Side-chain swaps in an antibody Fv against a thiamine-binding protein domain

Target, Thiamine-binding protein domain-containing protein (possibly one domain of it): MLASFTILPFGVGEELKEHVAAVVALVADSGMDYRLGAMQTTIEGEQAEVMALIMRCHELMMERAPRVLTSITMDDRRGATGRLRGKVSDVEDVLLRGLEHE

Starting Fv, with VH and VL each numbered sequentially: VH: QVQLVQSGAEVKKPGSSVKVSCKASGGTSKYATINWVRQAPGQGLEWMGGIRLQNGKTNYAQKFQGRVTITADKSTSTAYMELSSLRSEDTAVYYCARSNILKLLSDYDVDVWGQGTTVTVSS VL: QSVLTQPPSASGTPGQRVTISCSGSSSKVDLPFANWYQQLPGTAPKLLIYDFNKRASGVPDRFSGSKSGTSASLAISGLQSEDEADYYCAAKDFIGSRWVFGGGIKLTVL

Modelled complex:
Amino acid sequence: MLASFTILPFGVGEELKEHVAAVVALVADSGMDYRLGAMQTTIEGEQAEVMALIMRCHELMMERAPRVLTSITMDDRRGATGRLRGKVSDVEDVLLRGLEHE
Amino acid sequence: QVQLVQSGAEVKKPGSSVKVSCKASGGTSKYATINWVRQAPGQGLEWMGGIRLQNGKTNYAQKFQGRVTITADKSTSTAYMELSSLRSEDTAVYYCARSNILKLLSDYDVDVWGQGTTVTVSS
Amino acid sequence: QSVLTQPPSASGTPGQRVTISCSGSSSKVDLPFANWYQQLPGTAPKLLIYDFNKRASGVPDRFSGSKSGTSASLAISGLQSEDEADYYCAAKDFIGSRWVFGGGIKLTVL
């Protein structure tokens, strides 16, 4: 499963950067294949593990903010793997010349 | 269900190295980390480092950086911790412990500890 | 030096409720995922509580966890003599990719 998600906290004031950094660190520490984008984070793995990681990120933000809005887009293709690098890399090579991080 | 079985006790001289093994039986999640934690006599638990079984990625506590090497063999489901340049203060019980940040409700998501390996460093 | 601070000892009498604390001194330590371990003399640590308030399999419901701010707490109700042990909190420092243990607390049952 390939999934993109955003986690938007409300009511956190000046500490937003620290809260976002904690969520990014959680994703990086999970060992799941991921890519940080300007608008959202994209991850790839087994369906149950992808959903578990997103829920852990949501739970982490809920402990830091009184309200959290999490948006998830799932792009699931039966039998496909390695889509994270192929999908982004092909566009980046043509338009942007290979981004290492977004 | 899952058990971590460690190698036997060792007696070492100062300046030598020790390599402790930790074998997982009953299967393990690919997102699991095998952690190494030591406990000197009468002291608390001290995290030394860990390895993610999926990709062999290691993290070490700063105190042990340069002296500890953690490896894994997927084919035998075994992790290893090697501590070099041993001193008397390295006398401790060394534990391996499994953790999984995803905490899935299956049989592999709860921390499991090995029985411990006593390492004695004396001349 | 640990970023998780525990008092060195606590005591209680059988049947009492005892609360054991664990304080984080750094925003790098995230207590929502804090664990609690029990270590009986001469044995390996045993997981009691994970994710600050979830009981591990086989742990009696008289053990409970909670959090407030940068502090986590383990409560033991109906205290029994077999609860005499060392208790450790631990948490993940996600930014540093490290586990951090508290110094441990020796619980004595009088």

All structures, and all verdicts on whether a swap helped, harmed or preserved binding, were computed rather than measured.

1. The first trial combined VL F33→H + VL I95→L. The phenylalanine, in CDR-L1, lay against target R56 and L60, while the CDR-L3 isoleucine grazed target A25. The predicted effect was strongly negative, and the starting design remained the current lead. No reliable pose emerged. A smaller, more polar ring may have covered L60 poorly, though either swap could have contributed.

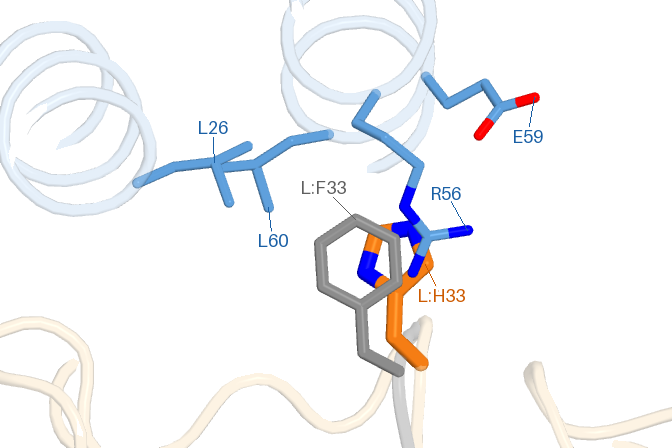
VL F33→H overlaid on the earlier pose, with the old side chain gray, the new one orange, and target L26, R56, E59 and L60 blue. Throughout, dashed lines are the polar contacts of just the one model drawn; the text follows the consensus of the predictions, so the two can differ.

2. VH L102→F + VH L104→M changed two CDR-H3 leucines, the first touching target E49 and L53, the second target A52. By the model, this variant was far less likely to bind. Its placement was too uncertain to assign contacts, but a bulky ring and a longer, flexible chain may have fitted this helix badly.

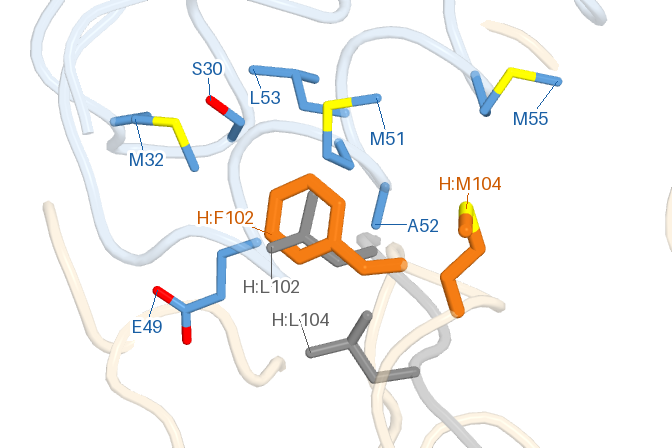
VH L102→F + VH L104→M near target M32, E49, A52 and L53.

3. VL F33→Y added just a hydroxyl to the ring resting on target R56 and L60. Binding became much less likely in the model, which found no dependable pose. Since this swap stood alone, it suggested that the site lacked room for the hydroxyl, or a partner to compensate for burying it.

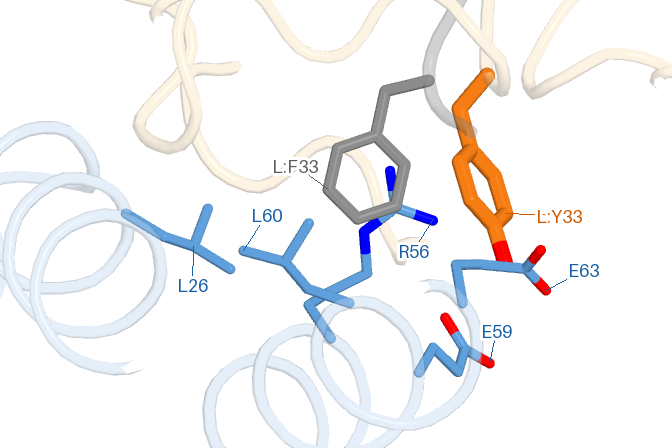
VL F33→Y overlaid on the earlier pose, beside target R56, E59, L60 and E63.

4. VL D51→W + VL I95→M replaced the CDR-L2 aspartate salt-bridged to target R56 and the isoleucine skimming target A25. The pair had a large negative predicted effect and could not be placed with confidence. Trading the arginine's charge partner for a large neutral ring was a plausible cause, although the methionine was not tested separately.

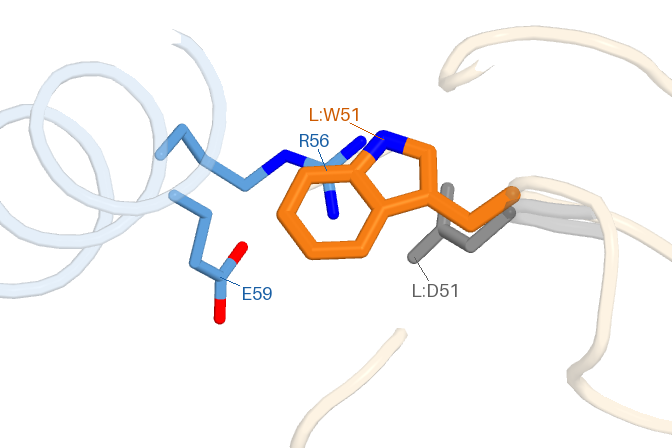
VL D51→W overlaid on the earlier pose, beside target R56 and E59.

5. Next came VH I101→A + VL D30→G. The CDR-H3 isoleucine touched target L26 and S30, and its backbone hydrogen-bonded to target R56. The CDR-L1 aspartate met target L60 and paired with target R64. The model rated the variant far less likely to bind and gave no trustworthy pose. Trimming both side chains probably sacrificed hydrophobic contact and a salt bridge at once.

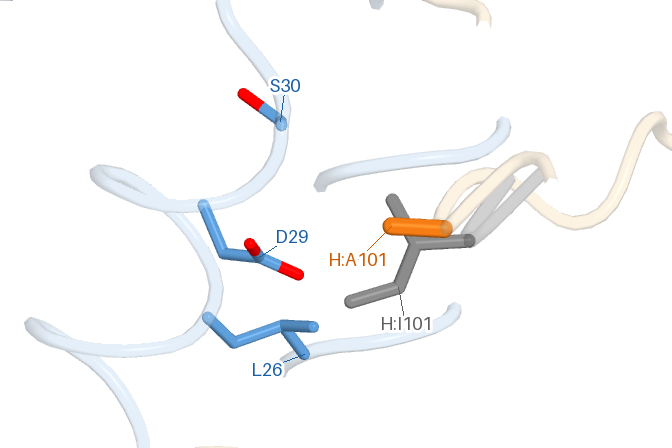
VH I101→A near target L26, D29 and S30.

6. VH R52→L + VL F94→Y altered CDR-H2 and CDR-L3. The arginine held target D29 through a salt bridge and a hydrogen bond to its backbone, and lay along target S30 and G31. The phenylalanine touched target L26. The predicted effect was positive, and this variant became the current lead. VH L52 only brushed the arginine's former partners, while VL Y94 reached target A22 as well as L26. Target D29 gained a salt bridge from VH K57 and a hydrogen bond from VL S97, which may have compensated for the arginine. Neither swap could be credited alone.

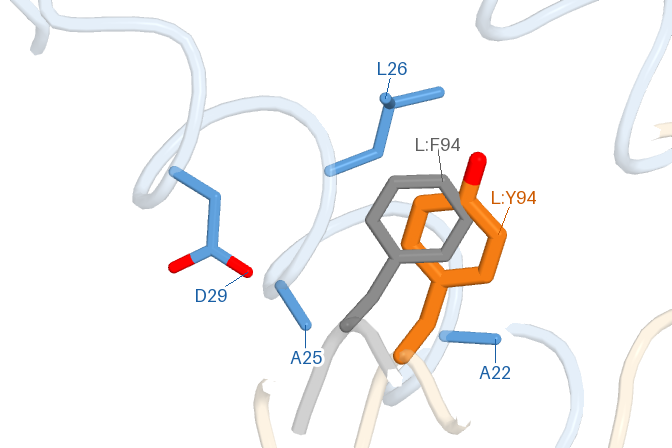
VL F94→Y near target A22, A25, L26 and D29.

7. VL F52→N replaced a CDR-L2 ring that had no consistent contact with the target. The result was more likely to bind, by the model, and took over as the current lead. The asparagine hydrogen-bonded to target E63, while VH K103 lost contact with target R56 and VL K54 no longer sat near that like charge. A small polar amide probably suited this acidic edge better than a hydrophobic ring.

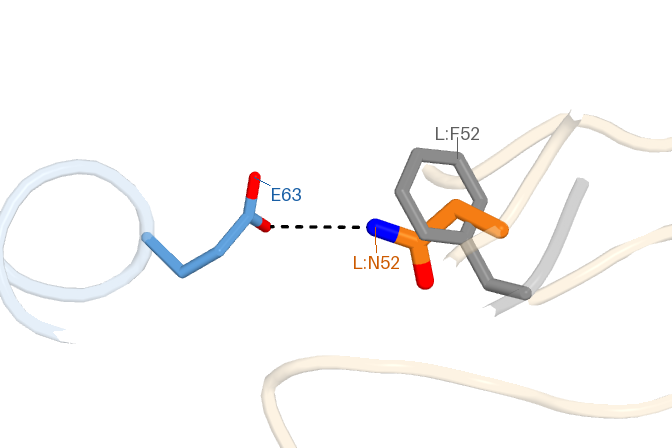
VL F52→N beside target E63.

8. VL D51→E + VL Y94→W enlarged the partner of target R56 and the ring now spanning target A22, L26 and L60. The computed effect was negative. The glutamate kept the salt bridge but approached the like charge of target E59, which also paired with VH K103. The tryptophan met target L26, R56, E59, L60 and E63, and VL I95 lost target E18 and A21. Charge repulsion or a displaced CDR-L3 may have outweighed the added contacts.

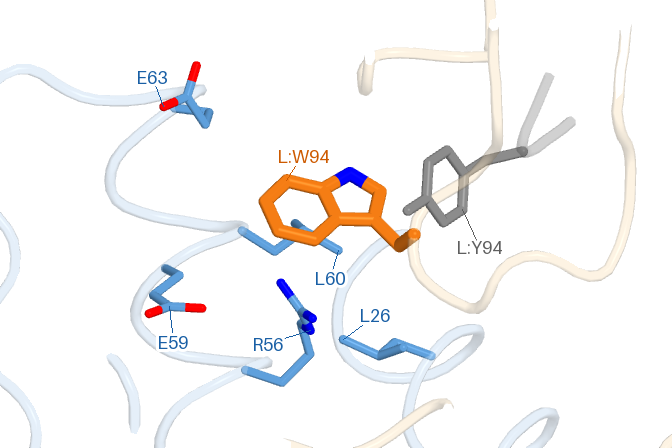
VL Y94→W near target L26, R56 and L60, with the old binder overlaid on the new pose.

9. VH Q54→Y + VL Y94→R changed a CDR-H2 glutamine grazing target G31 and the tyrosine covering target A22, L26 and L60. Modelled binding was far less likely than for the current lead. VH Y54 still only grazed G31. VL R94 left the hydrophobic patch for a salt bridge with target E18, and VL I95 lost target E18, A21 and A22. The new charge pair seemed poor compensation for that packing.

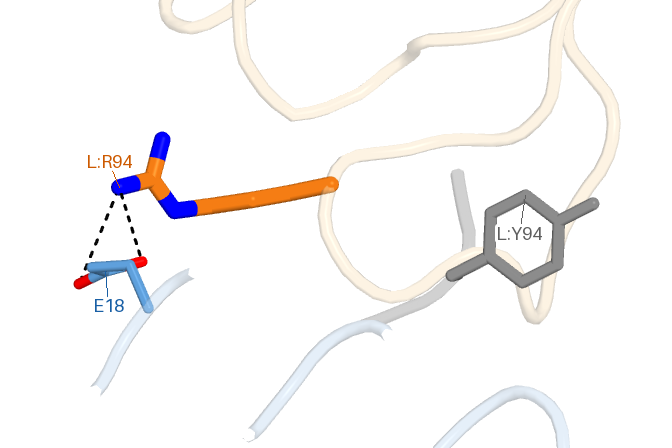
VL Y94→R beside target E18, with the old binder overlaid on the new pose.

10. VH K30→N + VL Y94→F removed a CDR-H1 lysine paired with target E49, and the hydroxyl from the ring on target A22, L26 and L60. Together they had a sharply negative predicted effect. VH N30 made no lasting contact, and VH Y31 lost its hydrogen bond to E49. VL F94 kept L26 and L60 and made a backbone hydrogen bond to target R56, but lost A22, while VL I95 left target E18 and A21. The hydroxyl may have helped seat CDR-L3, though the paired swap left this uncertain.

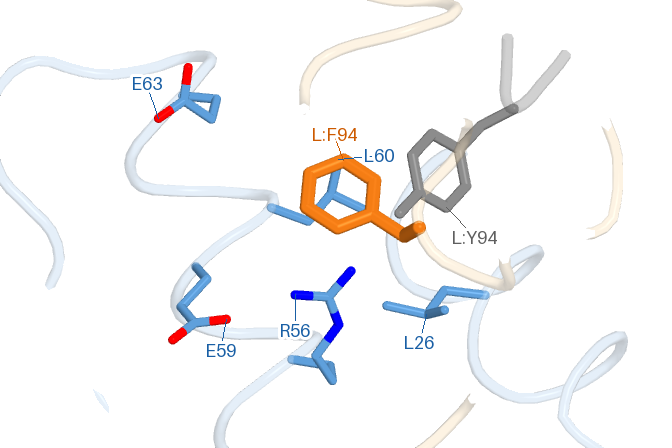
VL Y94→F near target L26, R56 and L60, with the old binder overlaid on the new pose.

11. In VH Y31→T + VL V29→N, the outgoing CDR-H1 tyrosine touched target M32 and hydrogen-bonded to target E49, and the CDR-L1 valine leaned on target R64. The predicted effect was about neutral, so the current lead stayed. VH T31 merely skimmed target S30, while VL N29 hydrogen-bonded to the backbone of target E63 and VL K28 reached target E18. Gains and losses may have cancelled.

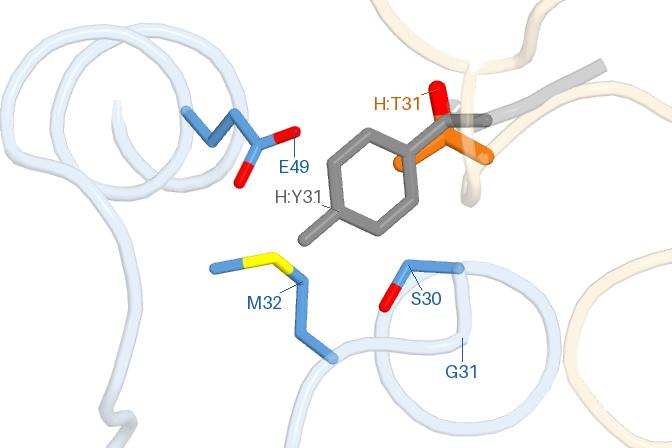
VH Y31→T near target S30, G31, M32 and E49.

12. VH K30→P + VH K57→S replaced lysines in CDR-H1 and CDR-H2 that formed salt bridges with target E49 and D29, respectively. The model judged this variant less likely to bind. The proline scarcely reached E49, the serine had no stable partner, and VL D51 sat near the like charge of target E59. Removing two positive charges facing acidic residues probably accounted for the decline.

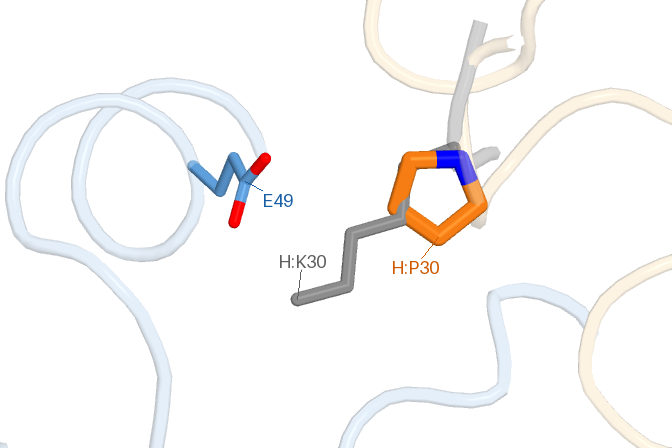
VH K30→P beside target E49.

13. VH L105→P + VH Y108→K changed two CDR-H3 residues without persistent target contacts. By the model, binding became more likely, and both swaps entered the current lead. Neither new residue engaged the target. VH Y31 and VH L52 settled against target G31, the leucine also against target D29, while target E49 lost its salt bridge and hydrogen bond from CDR-H1. These contacts did not clearly explain the gain; an indirect effect on loop shape or charge was possible.

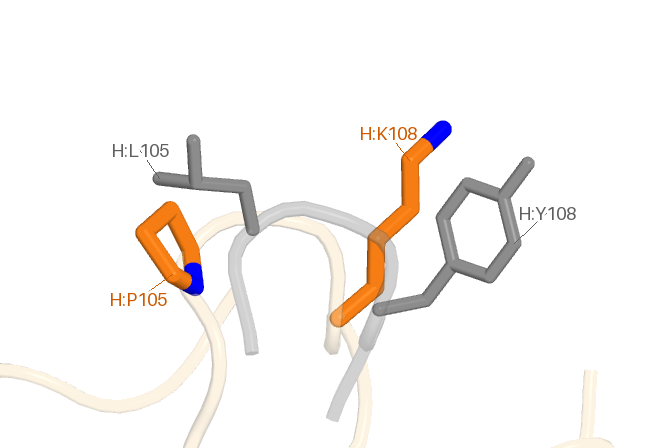
VH L105→P + VH Y108→K, with no target residue near enough to draw.

14. VL N52→L replaced the asparagine, by now only lightly touching target E63, with a hydrophobic residue of similar size. Its predicted effect was negative. The leucine found no regular partner, and CDR-L1 contacts shifted: VL D30 replaced VL P32 on target L60, and VL F33 lost E63. As in trial 7, a polar side chain appeared to suit this position better.

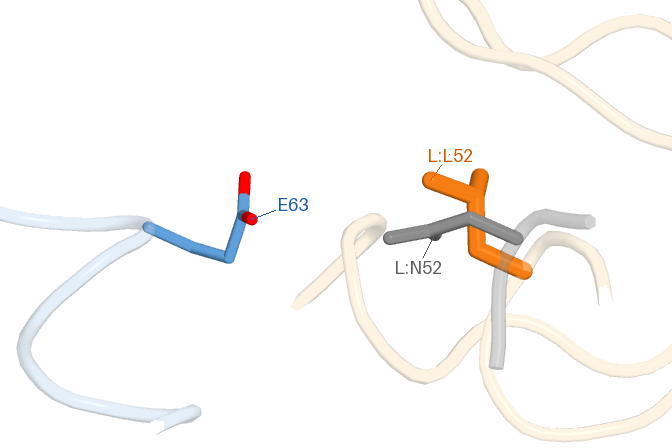
VL N52→L beside target E63.

15. VH L102→I + VH K108→D moved the branch point of the side chain on target E49 and L53 and reversed a charge outside the interface. This variant was less likely to bind in the model. The isoleucine kept both contacts and added target A52, and the aspartate stayed clear of the target, but VH L52 lost target D29 and G31. Altered loop packing, or extra negative charge against an acidic target, could have been responsible.

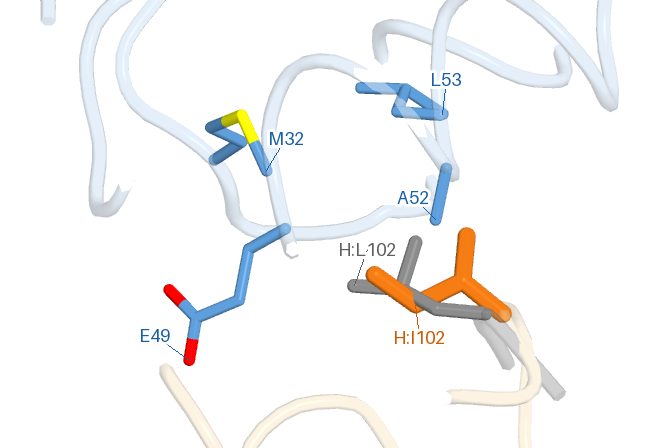
VH L102→I near target M32, E49, A52 and L53.

16. VL F33→H + VL S97→Y changed the ring now lying across target E59, L60 and E63 and the CDR-L3 serine hydrogen-bonded to target D29. The predicted effect was heavily negative. The tyrosine kept that bond and pressed against D29, but the histidine retained only E63, and VH Y31 and VH L52 lost target G31. Poorer coverage of L60 was a likely contributor, in keeping with the other VL F33 variants.

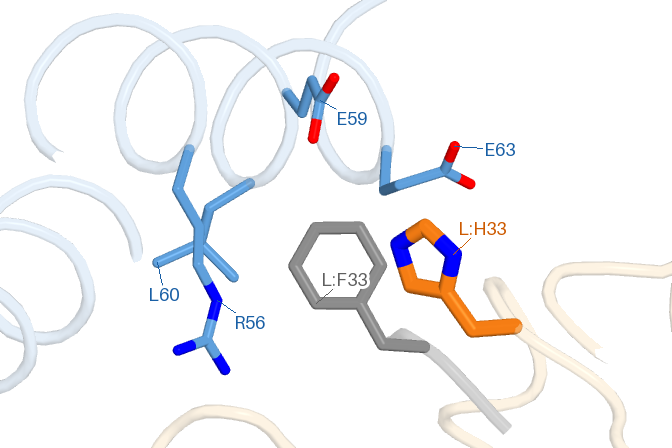
VL F33→H near target R56, E59, L60 and E63.

The best design overall came from trial 13 and carried VH R52→L + VH L105→P + VH Y108→K + VL F52→N + VL F94→Y. By the model, it was far more likely to bind than the start, with moderate confidence in its interface.

Its sequence: VH: QVQLVQSGAEVKKPGSSVKVSCKASGGTSKYATINWVRQAPGQGLEWMGGILLQNGKTNYAQKFQGRVTITADKSTSTAYMELSSLRSEDTAVYYCARSNILKLPSDKDVDVWGQGTTVTVSS VL: QSVLTQPPSASGTPGQRVTISCSGSSSKVDLPFANWYQQLPGTAPKLLIYDNNKRASGVPDRFSGSKSGTSASLAISGLQSEDEADYYCAAKDYIGSRWVFGGGIKLTVL

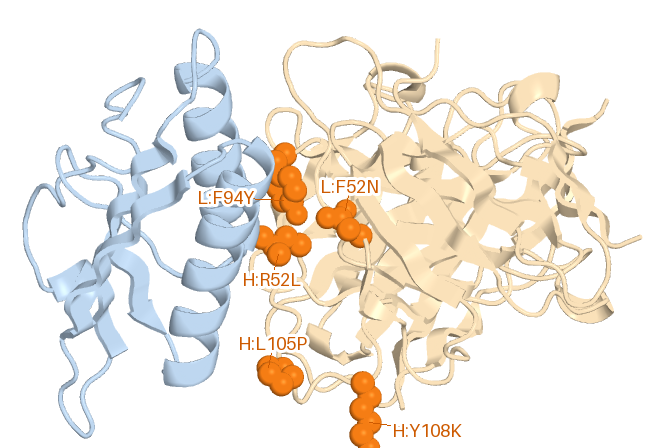
The whole final complex, with the target pale blue, the binder pale orange and side chains differing from the start as orange spheres.

The predictions favored closely fitted hydrophobic side chains on the target's helices: VL Y94 on target A22, L26 and L60, VL I95 beside it, VL F33 on target L60, and VH L102 on target L53. VH I101 and VH L52 covered the stretch around target S30. Around these, they favored complementary polar groups: VL D51 for target R56, framework VL K67 for target E63 with the small polar VL N52 nearby, and VH K57, VL K92 and VL S97 for target D29. VH P105 and VH K108 were favored as a pair without direct contact.

Single swaps argued against tyrosine at VL 33 and against phenylalanine or leucine at VL 52. With less certainty, since the swaps came in pairs, the predictions also disfavored replacing VL Y94, enlarging VL D51, trimming VH I101, reshaping VH L102 and stripping positive charge from the VH loops.